The binder covers a mostly helical surface of a DUF3791 domain-containing protein from Bacteroides, where leucines, alanines and a tyrosine form a nonpolar patch bordered by charged side chains. All structures and binding outcomes here are model predictions, not measurements.

Target sequence: MERNFEFSETESRLAFAALCVECAAKRLGCTAGDMYRRMKRVGLIQQIARQLDPLHTQSREYVTQDIVNAVQRLEAQQGIEYKGKKSC

Starting minibinder, 84 residues: MVELSEEEYLDLFFDVDEEVEELEEEEEIEEEIPEPTENSSIKDILAYLRRYLRRFLESEPFSPKEFVSVFKKFFKIIKKKKSQ

The predicted pose of the binder on its target:
């Protein structure tokens, strides 16, 4: 089997999405549940599960920064006003 | 039994979060969580995976492939319990 990563593994996509949620939650200082709901509201969870390749992830800091930027960009595009609560 | 979508599995994974968060706030100490078995409840398996992920993200080196492997191992048990 070559090293190519497939999107055919449902569990792999789920695992990576969970990892991204936790990374963002730690960066923003909120619970993973709150972060998950925030990311889910804007459709980012589906984008991660369908479009990102975990094998091309380079560092914890890069993934974290990328996800935080994406959620904020999607919120702005959808007109969702983030209140900046302590937990997220 | 109805098979859950990918998003519904993530809903389950993070629904445990509020109960786990409350417990961790009270204790705030590191405790060993026994590795789940096929007899473990879905809630216990999810709690284990959540703690594993948190510890994984505090460790070096950062290897998402390693976490994915552990997740897949235990998630298959969850799918068996939900799916008939």
């Amino acid at each position: 089997m070559e090293r190519n990563f497939e999107f055919s593994e449902t569990e792999s996509r789920l695992a990576f999405a969970a990892l991204c949620v936790e990374c963002a939650a730690k960066r923003l200082g909120c619970t993973a549940g709150d972060m998950y709901r925030r990311m889910k509201r804007v459709g980012l969870i589906q984008q991660i599960a369908r479009q990102l390749d975990p094998l091309h992830t380079q560092s914890r800091e890069y993934v974290t920064q990328d996800i935080v930027n994406a959620v904020q960009r999607l919120e702005a595009q959808q007109g969702i006003e983030y209140k900046g609560k302590k937990s997220c | 039994m109805v098979e859950l979508s990918e998003e519904e599995y993530l809903d389950l994974f993070f629904d445990v979060d509020e109960e786990v968060e409350e417990l961790e706030e009270e204790e705030e100490i590191e405790e060993e969580i026994p590795e789940p078995t096929e007899n473990s409840s879905i809630k216990d398996i999810l709690a284990y995976l959540r703690r594993y992920l948190r510890r994984f993200l505090e460790s070096e080196p950062f290897s998402p492939k390693e976490f994915v492997s552990v997740f897949k191992k235990f998630f298959k048990i969850i799918k068996k319990k939900k799916s008939q």

At the start, the binder's first helix lies against target Leu14, Ala18 and Tyr36, its second against Leu19 and Glu22, and its third against Glu11, Ala15 and Leu19. The loop before the third helix meets target Arg60. Each round makes substitutions in the template, meaning the best binder so far.

## Round 1

In the p.Leu53Gly + p.Arg54Lys + p.Phe62Met + p.Phe67Tyr variant, the predicted interaction is greatly weakened. No reliable pose emerges. Binder Leu53, Phe62 and Phe67 all touch target Leu19 in the template, so disturbing that shared nonpolar cover is a plausible cause. Glycine also tends to destabilize helices.

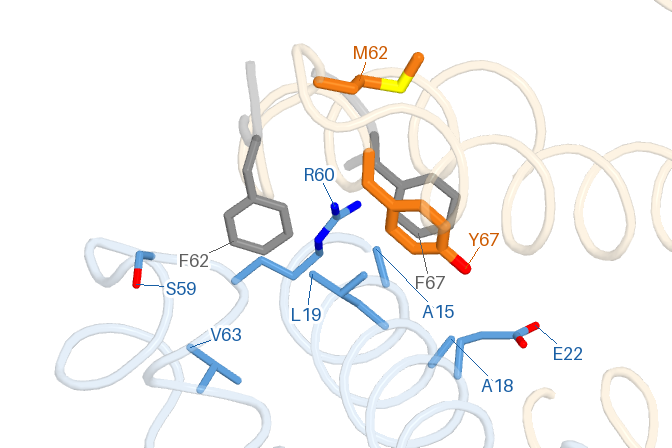
Binder p.Phe62Met and p.Phe67Tyr near target Ala15, Leu19 and Arg60, with old side chains gray, new ones orange and target residues blue. Each close-up shows one of several predicted models, with close polar atoms joined by dashes; some don't hold up in repeat predictions, and the text doesn't count them.

## Round 2

Carrying p.Phe62Trp, the binder forms a predicted interaction that roughly matches the template's. The larger ring keeps target Leu19, Ser59 and Arg60, gives up Thr57 and hydrogen-bonds to the Gln58 backbone. The loop apparently has room for either aromatic, and the template stays unchanged.

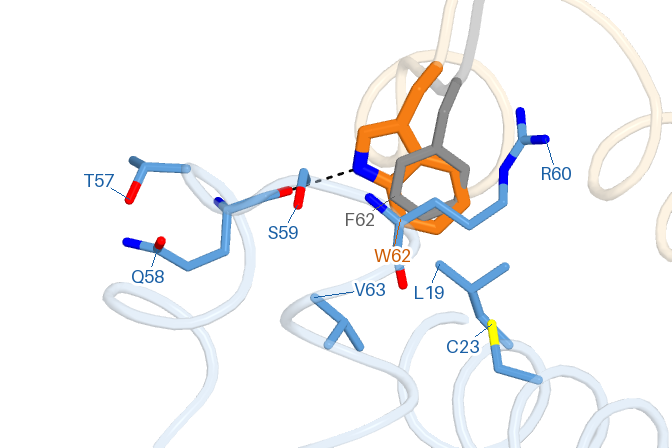
Binder p.Phe62Trp among target Leu19, Gln58, Ser59 and Arg60.

## Round 3

Prediction places p.Phe14Trp + p.Asp17Leu + p.Val68Trp + p.Lys76Asn far below the template. There is no trustworthy pose to inspect. Binder Phe14 normally fits against target Ala18, Val21, Ala32 and Tyr36, and binder Val68 against target Ser12 and Ala15. Tryptophan may be too bulky for either site.

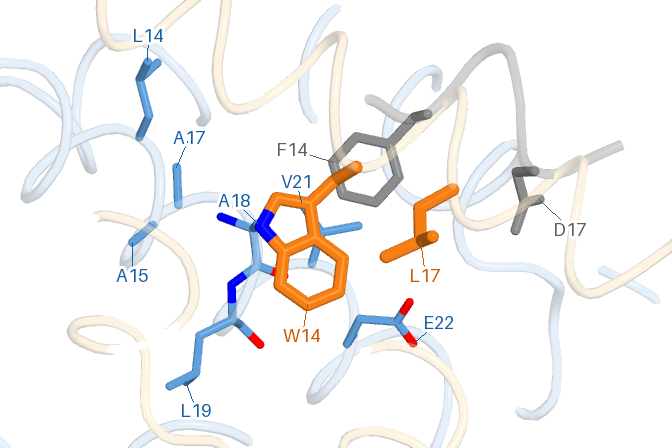
Binder p.Phe14Trp and p.Asp17Leu, laid onto the template's pose, near target Ala18 and Val21.

## Round 4

In the p.Glu7Asp variant, predicted binding is essentially preserved. The shorter acid still touches target Lys40 but loses its salt bridge there and its hydrogen bond to Gln46. Meanwhile binder Arg54 gains a salt bridge to target Glu22. The lost bonds seem dispensable or compensated, and the template keeps Glu7.

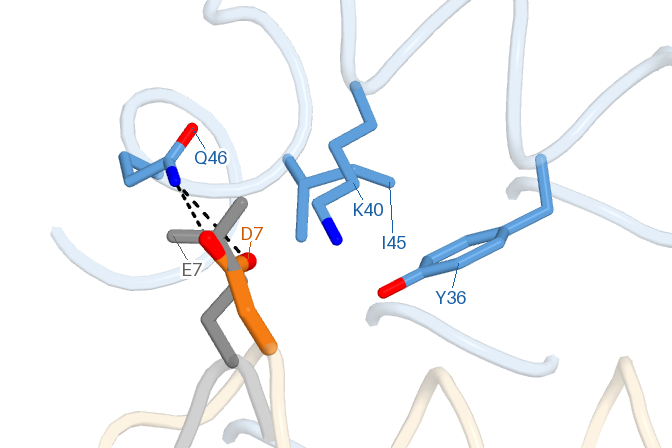
Binder p.Glu7Asp beside target Tyr36, Lys40 and Gln46.

## Round 5

With p.Glu6Asp + p.Asp11Pro + p.Leu57Lys + p.Phe62Met, the modelled interaction is much weaker than the template's. The complex has no dependable pose. Proline may distort the first helix while removing binder Asp11's bonds to target Tyr36 and Lys40. Binder Lys57 would also put a positive charge near target Lys26 and Arg60.

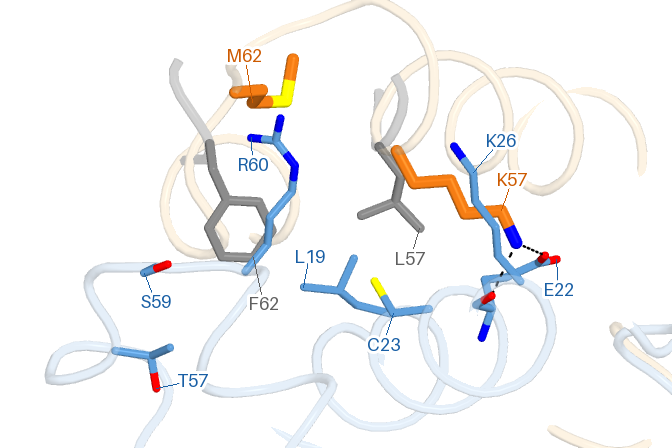
Binder p.Leu57Lys and p.Phe62Met near target Leu19, Cys23, Lys26 and Arg60.

## Round 6

The model puts p.Leu10Gln + p.Glu21Lys + p.Glu30Lys + p.Lys76Arg above the template. Binder Arg76 makes a salt bridge to target Glu9 and touches Glu11, where the lysine had no steady partner. Binder Gln10 keeps leucine's neighbors, target Leu14 and Tyr36. Neither new lysine holds a contact, though they make a very acidic helix less negative. The credit cannot be divided, and all four enter the template.

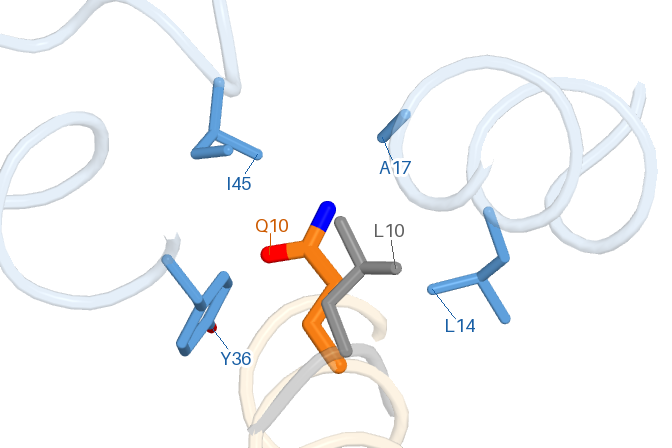
Binder p.Leu10Gln between target Leu14 and Tyr36.

## Round 7

In the p.Gln10Leu variant, the predicted interaction is strengthened. The partners remain target Leu14 and Tyr36, but a nonpolar side chain probably suits them better than an amide that must shed water. This reversal suggests that the previous gain came from among the other three substitutions. Leu10 returns to the template alongside Lys21, Lys30 and Arg76.

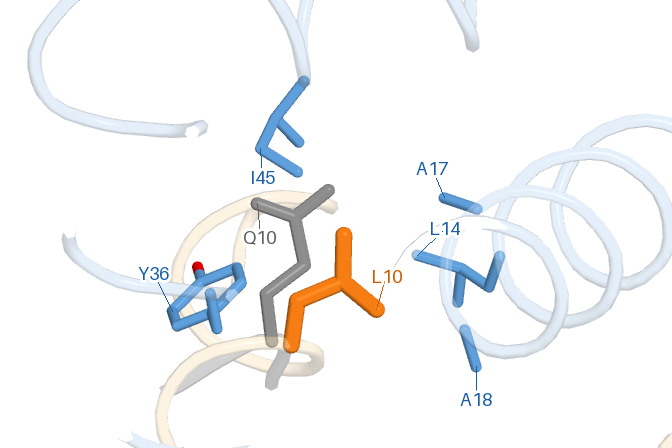
Binder p.Gln10Leu near target Leu14, Tyr36 and Ile45.

## Round 8

Carrying p.Glu6Val + p.Glu7Asp + p.Leu10Gln + p.Asp11Glu, the binder is predicted to bind far more weakly than the template. Binder positions 6 and 7 lose salt bridges to target Arg13 and Lys40, respectively, while binder Glu11 keeps most of aspartate's contacts. Glutamine at binder position 10 has already compared poorly with leucine, and the polar losses may compound that cost.

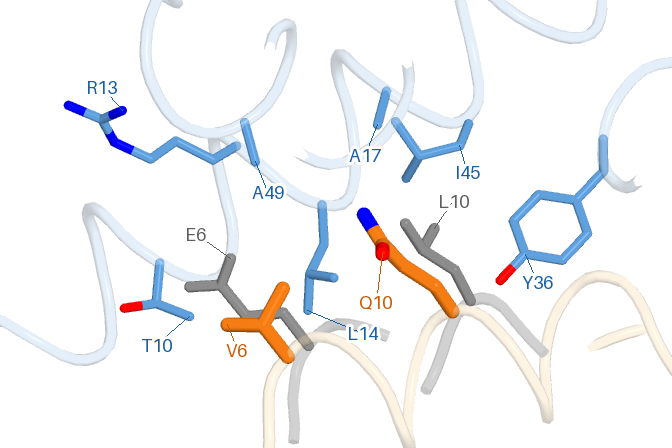
Binder p.Leu10Gln and p.Glu6Val near target Thr10, Arg13, Leu14 and Tyr36.

## Round 9

Computed binding for p.Glu6Trp + p.Phe62Glu + p.Lys65Arg + p.Lys79Met falls far below the template's. Binder Trp6 finds target Leu14, Ile45, Gln46 and Ala49, but gives up the Arg13 salt bridge. Binder Glu62 only grazes target Arg60, abandoning the ring's packing on Leu19, Thr57 and Ser59. That loss may outweigh any benefit from the tryptophan.

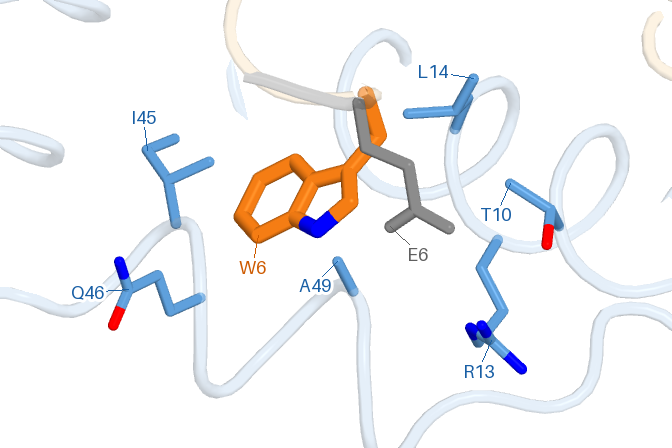
Binder p.Glu6Trp near target Leu14, Ile45, Gln46 and Ala49.

## Round 10

In the p.Leu53Ala + p.Glu60Gln + p.Phe67Arg + p.Arg76Glu variant, predicted binding is sharply weakened. The model finds no convincing pose. The substitutions remove the acid that pairs with target Arg60 and the base that now pairs with target Glu11. They also strip nonpolar cover from target Leu19, so several causes are possible.

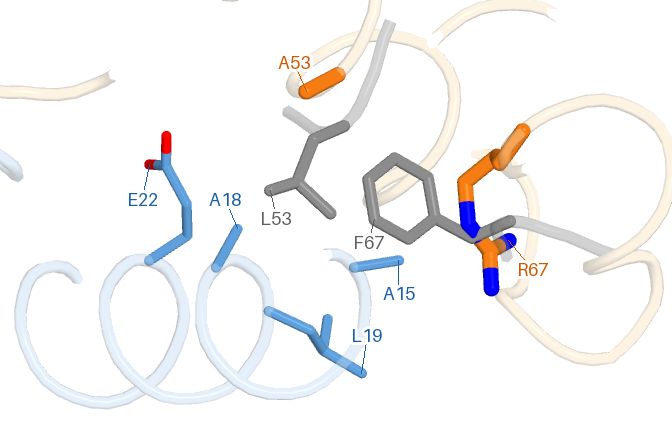
Binder p.Leu53Ala and p.Phe67Arg near target Ala15, Ala18 and Leu19.

## Round 11

With p.Glu6Asp + p.Leu57Val + p.Phe62Trp + p.Phe71Tyr, the predicted interaction is stronger than the template's. Binder Val57 adds target Lys26 to its contacts with Glu22 and Cys23. Binder Trp62 reaches target Cys23 and again bonds to the Gln58 backbone. In contrast, binder Tyr71 keeps target Ala15 but loses Leu14, and binder Asp6 leaves target Arg13 to sit near the like-charged Glu11.

Better packing around target Cys23 could explain the gain, although Trp62 alone made little difference earlier. All four join the template, in which binder Asp17 now hydrogen-bonds to target Thr31.

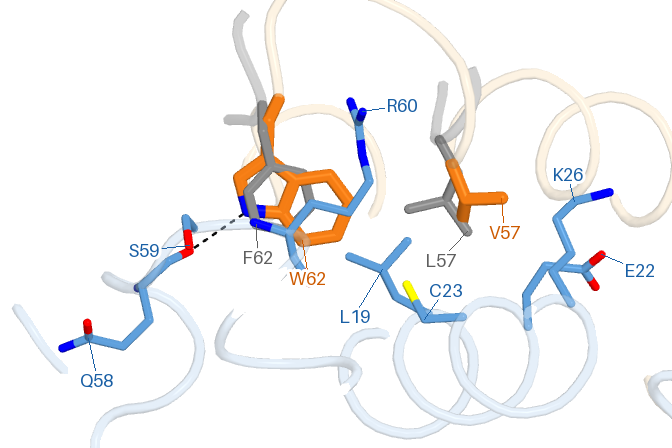
Binder p.Phe62Trp and p.Leu57Val around target Leu19, Cys23, Lys26 and Gln58.

## Round 12

The prediction for p.Phe14Leu + p.Asp17Asn + p.Leu53Phe + p.Phe75Val lands far below the template. Binder Leu14 retains only target Tyr36, losing Ala18, Val21, Ala32 and Gly33. Binder Asn17 drops the bond to target Thr31, and binder Phe53 loses target Leu19 despite being larger. Shape seems to matter here, beyond simply being nonpolar.

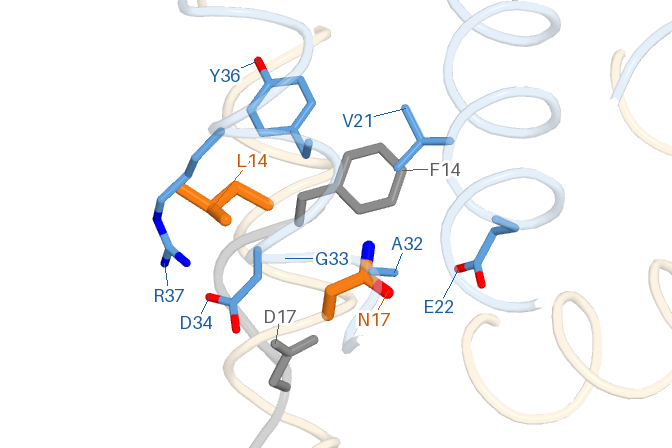
Binder p.Phe14Leu and p.Asp17Asn near target Val21, Ala32, Gly33 and Tyr36.

## Round 13

In the p.Glu7Asn + p.Leu10Tyr + p.Lys72Phe + p.Lys79Gln variant, modelled binding is greatly weakened. Binder Tyr10 adds contacts with target Ala17 and Ile45 and a bond to the Leu14 backbone. However, the binder loses its lysine salt bridges to target Glu9 and Glu11, plus hydrogen bonds to Ser12 and Gln46. The extra packing may be poor compensation for those polar partners.

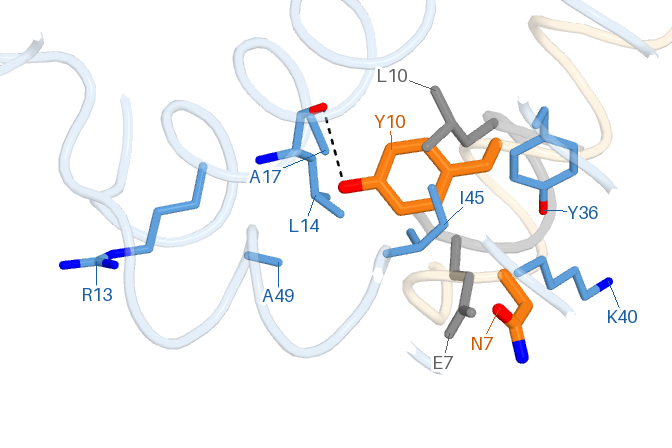
Binder p.Leu10Tyr and p.Glu7Asn near target Leu14, Tyr36, Lys40 and Ile45.

## Round 14

Carrying p.Asp6Glu + p.Phe13Asp + p.Lys65Arg + p.Tyr71Lys, the binder has a much weaker predicted interaction than the template. Its placement is unresolved. Binder Phe13 and Tyr71 normally cover target Ala18 and Ala15, which offer no charged partner. Burying aspartate and lysine there seems a likelier problem than the two conservative swaps.

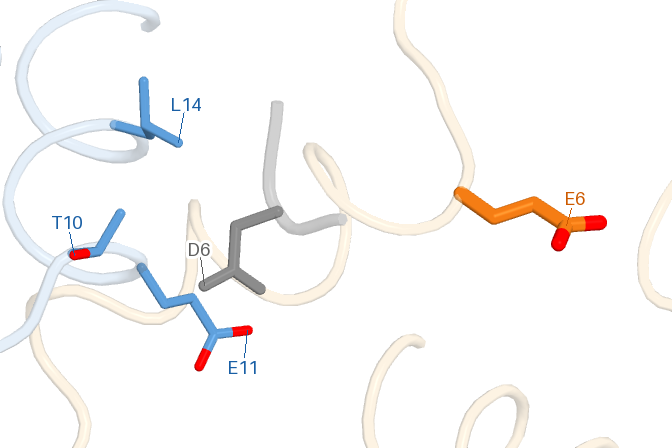
Binder p.Asp6Glu, laid onto the template's pose, near target Thr10, Glu11 and Leu14.

## Round 15

The model places p.Leu53Ala below the template. Alanine still touches target Glu22 but cannot reach Leu19, and the bond from binder Asp17 to target Thr31 also disappears. This isolated change supports a role for leucine in covering target Leu19, as do the rounds that included glycine or phenylalanine here.

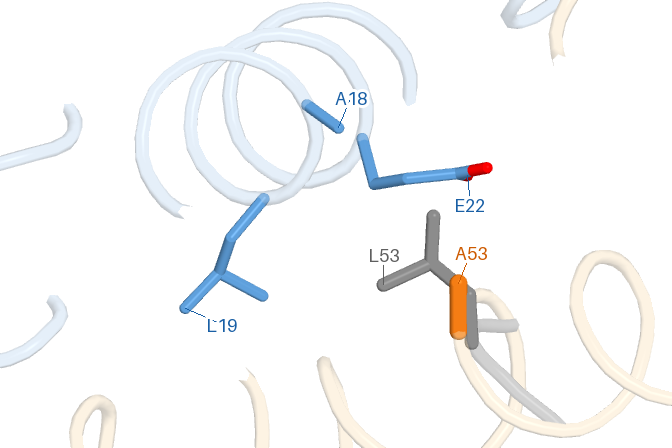
Binder p.Leu53Ala beside target Ala18, Leu19 and Glu22.

## Round 16

In the p.Asp11Leu + p.Phe56Met + p.Lys65Leu + p.Phe67Glu variant, the predicted interaction is severely weakened. No credible pose is available. Leucine cannot reproduce binder Asp11's polar bonds to target Tyr36 and Lys40. Two rings also disappear from target Leu19, one replaced by an acid that is probably costly to bury.

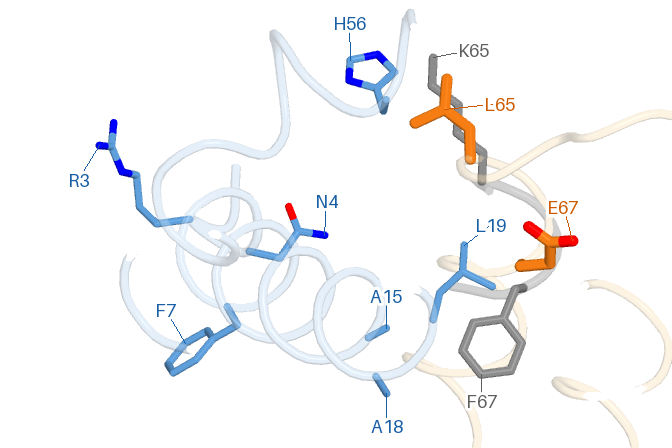
Binder p.Lys65Leu and p.Phe67Glu near target Phe7, Leu19 and His56.

## Round 17

With p.Asp11Asn + p.Glu60Asn + p.Pro64Leu + p.Phe67His, expected binding is far weaker than the template's. The asparagines forfeit salt bridges to target Lys40 and Arg60. Binder Leu64 trades target Leu19 for Phe7, while binder His67 keeps Leu19 and bonds to the target's Ala15 backbone. Losing both charge pairs is a reasonable suspect.

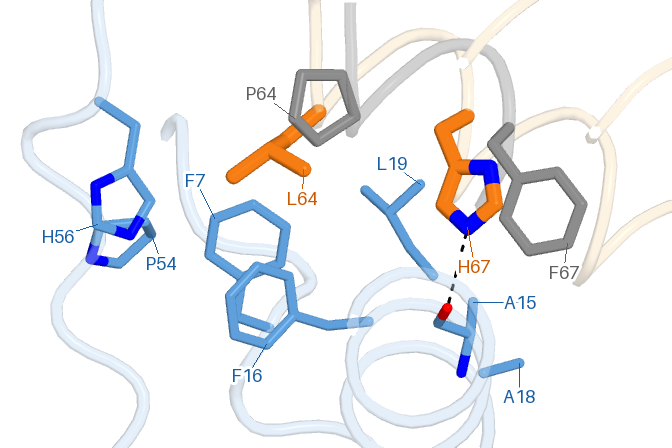
Binder p.Pro64Leu and p.Phe67His near target Phe7, Ala15, Phe16 and Leu19.

## Round 18

Modelling puts p.Asp6Ala + p.Asp11Asn + p.Arg50Tyr + p.Lys65Leu far below the template. Binder Ala6 and Leu65 pick up target Leu14 and His56, respectively, while binder Tyr50 finds no steady partner. Binder Asn11 hydrogen-bonds to target Tyr36 and Lys40 but lacks the salt bridge. Charge may matter there, though round 8 kept it and also fared poorly.

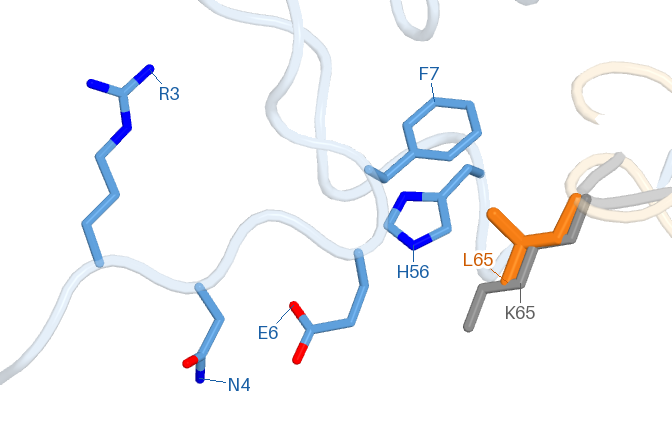
Binder p.Lys65Leu near target Phe7 and His56.

## Round 19

In the p.Asp17Asn + p.Arg54Lys + p.Pro64Tyr + p.Lys79Glu variant, predicted binding is greatly weakened. Binder Tyr64 keeps proline's neighbors and bonds to the target's Ser12 backbone, but may stiffen the start of its helix less. Binder Asn17 loses target Thr31, and binder Lys54 only brushes target Glu22. The charge reversal at binder position 79 removes the salt bridge to target Glu11, another plausible cost.

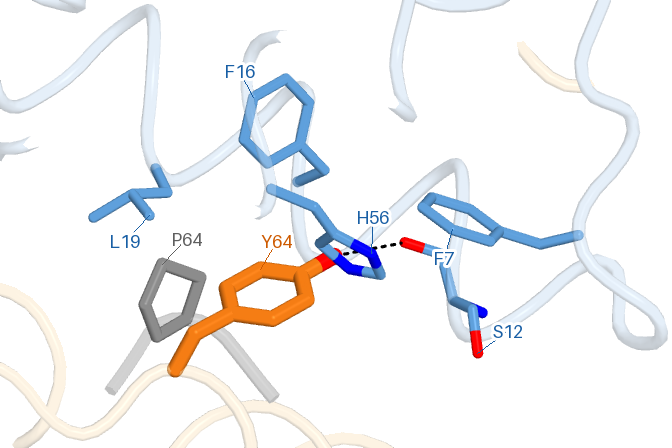
Binder p.Pro64Tyr near target Ser12, Phe16, Leu19 and His56.

## What the predictions favor

The best design is the template from round 11, which is predicted to bind far better than the start and has a confidently modelled interface. It carries p.Glu6Asp + p.Glu21Lys + p.Glu30Lys + p.Leu57Val + p.Phe62Trp + p.Phe71Tyr + p.Lys76Arg.

Final sequence: MVELSDEEYLDLFFDVDEEVKELEEEEEIKEEIPEPTENSSIKDILAYLRRYLRRFVESEPWSPKEFVSVYKKFFRIIKKKKSQ

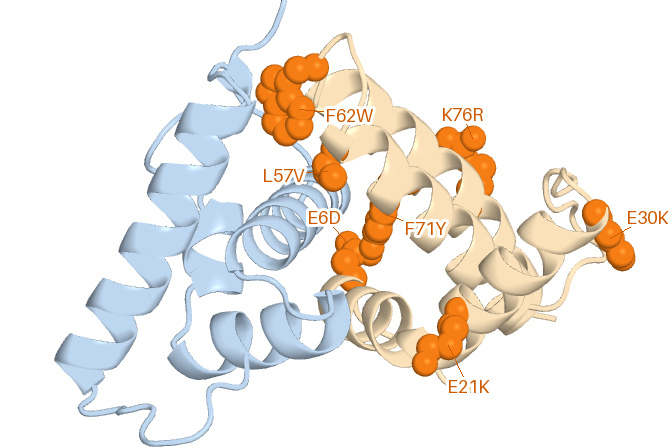
The final complex, with the target pale blue, the binder pale orange and side chains that differ from the start shown as orange spheres.

The predictions favor well-fitted nonpolar cover over the center of the site. Binder Leu53, Phe56, Trp62, Pro64 and Phe67 surround target Leu19, with either phenylalanine or tryptophan acceptable at position 62. Binder Leu10 covers target Leu14 and Tyr36, binder Phe13 and Phe14 cover target Ala18, and binder Val68 and Tyr71 cover target Ala15. The leucines at binder positions 10 and 53 have the clearest support, because each was tested alone.

At the edges, the predictions favor complementary charges: binder Asp11 for target Lys40 and Tyr36, binder Glu58 and Glu60 for target Lys26 and Arg60, and binder Lys72 and Lys79 for target Glu9 and Glu11. This advice is less certain, since it rests on contacts and grouped substitutions.

Avoid shrinking the side chains around target Leu19, putting charges on the nonpolar patch, adding proline within a helix, or trading salt bridges for bulk. In these predictions, a few extra contacts do not rescue a design that gives up its established packing and charge pairs.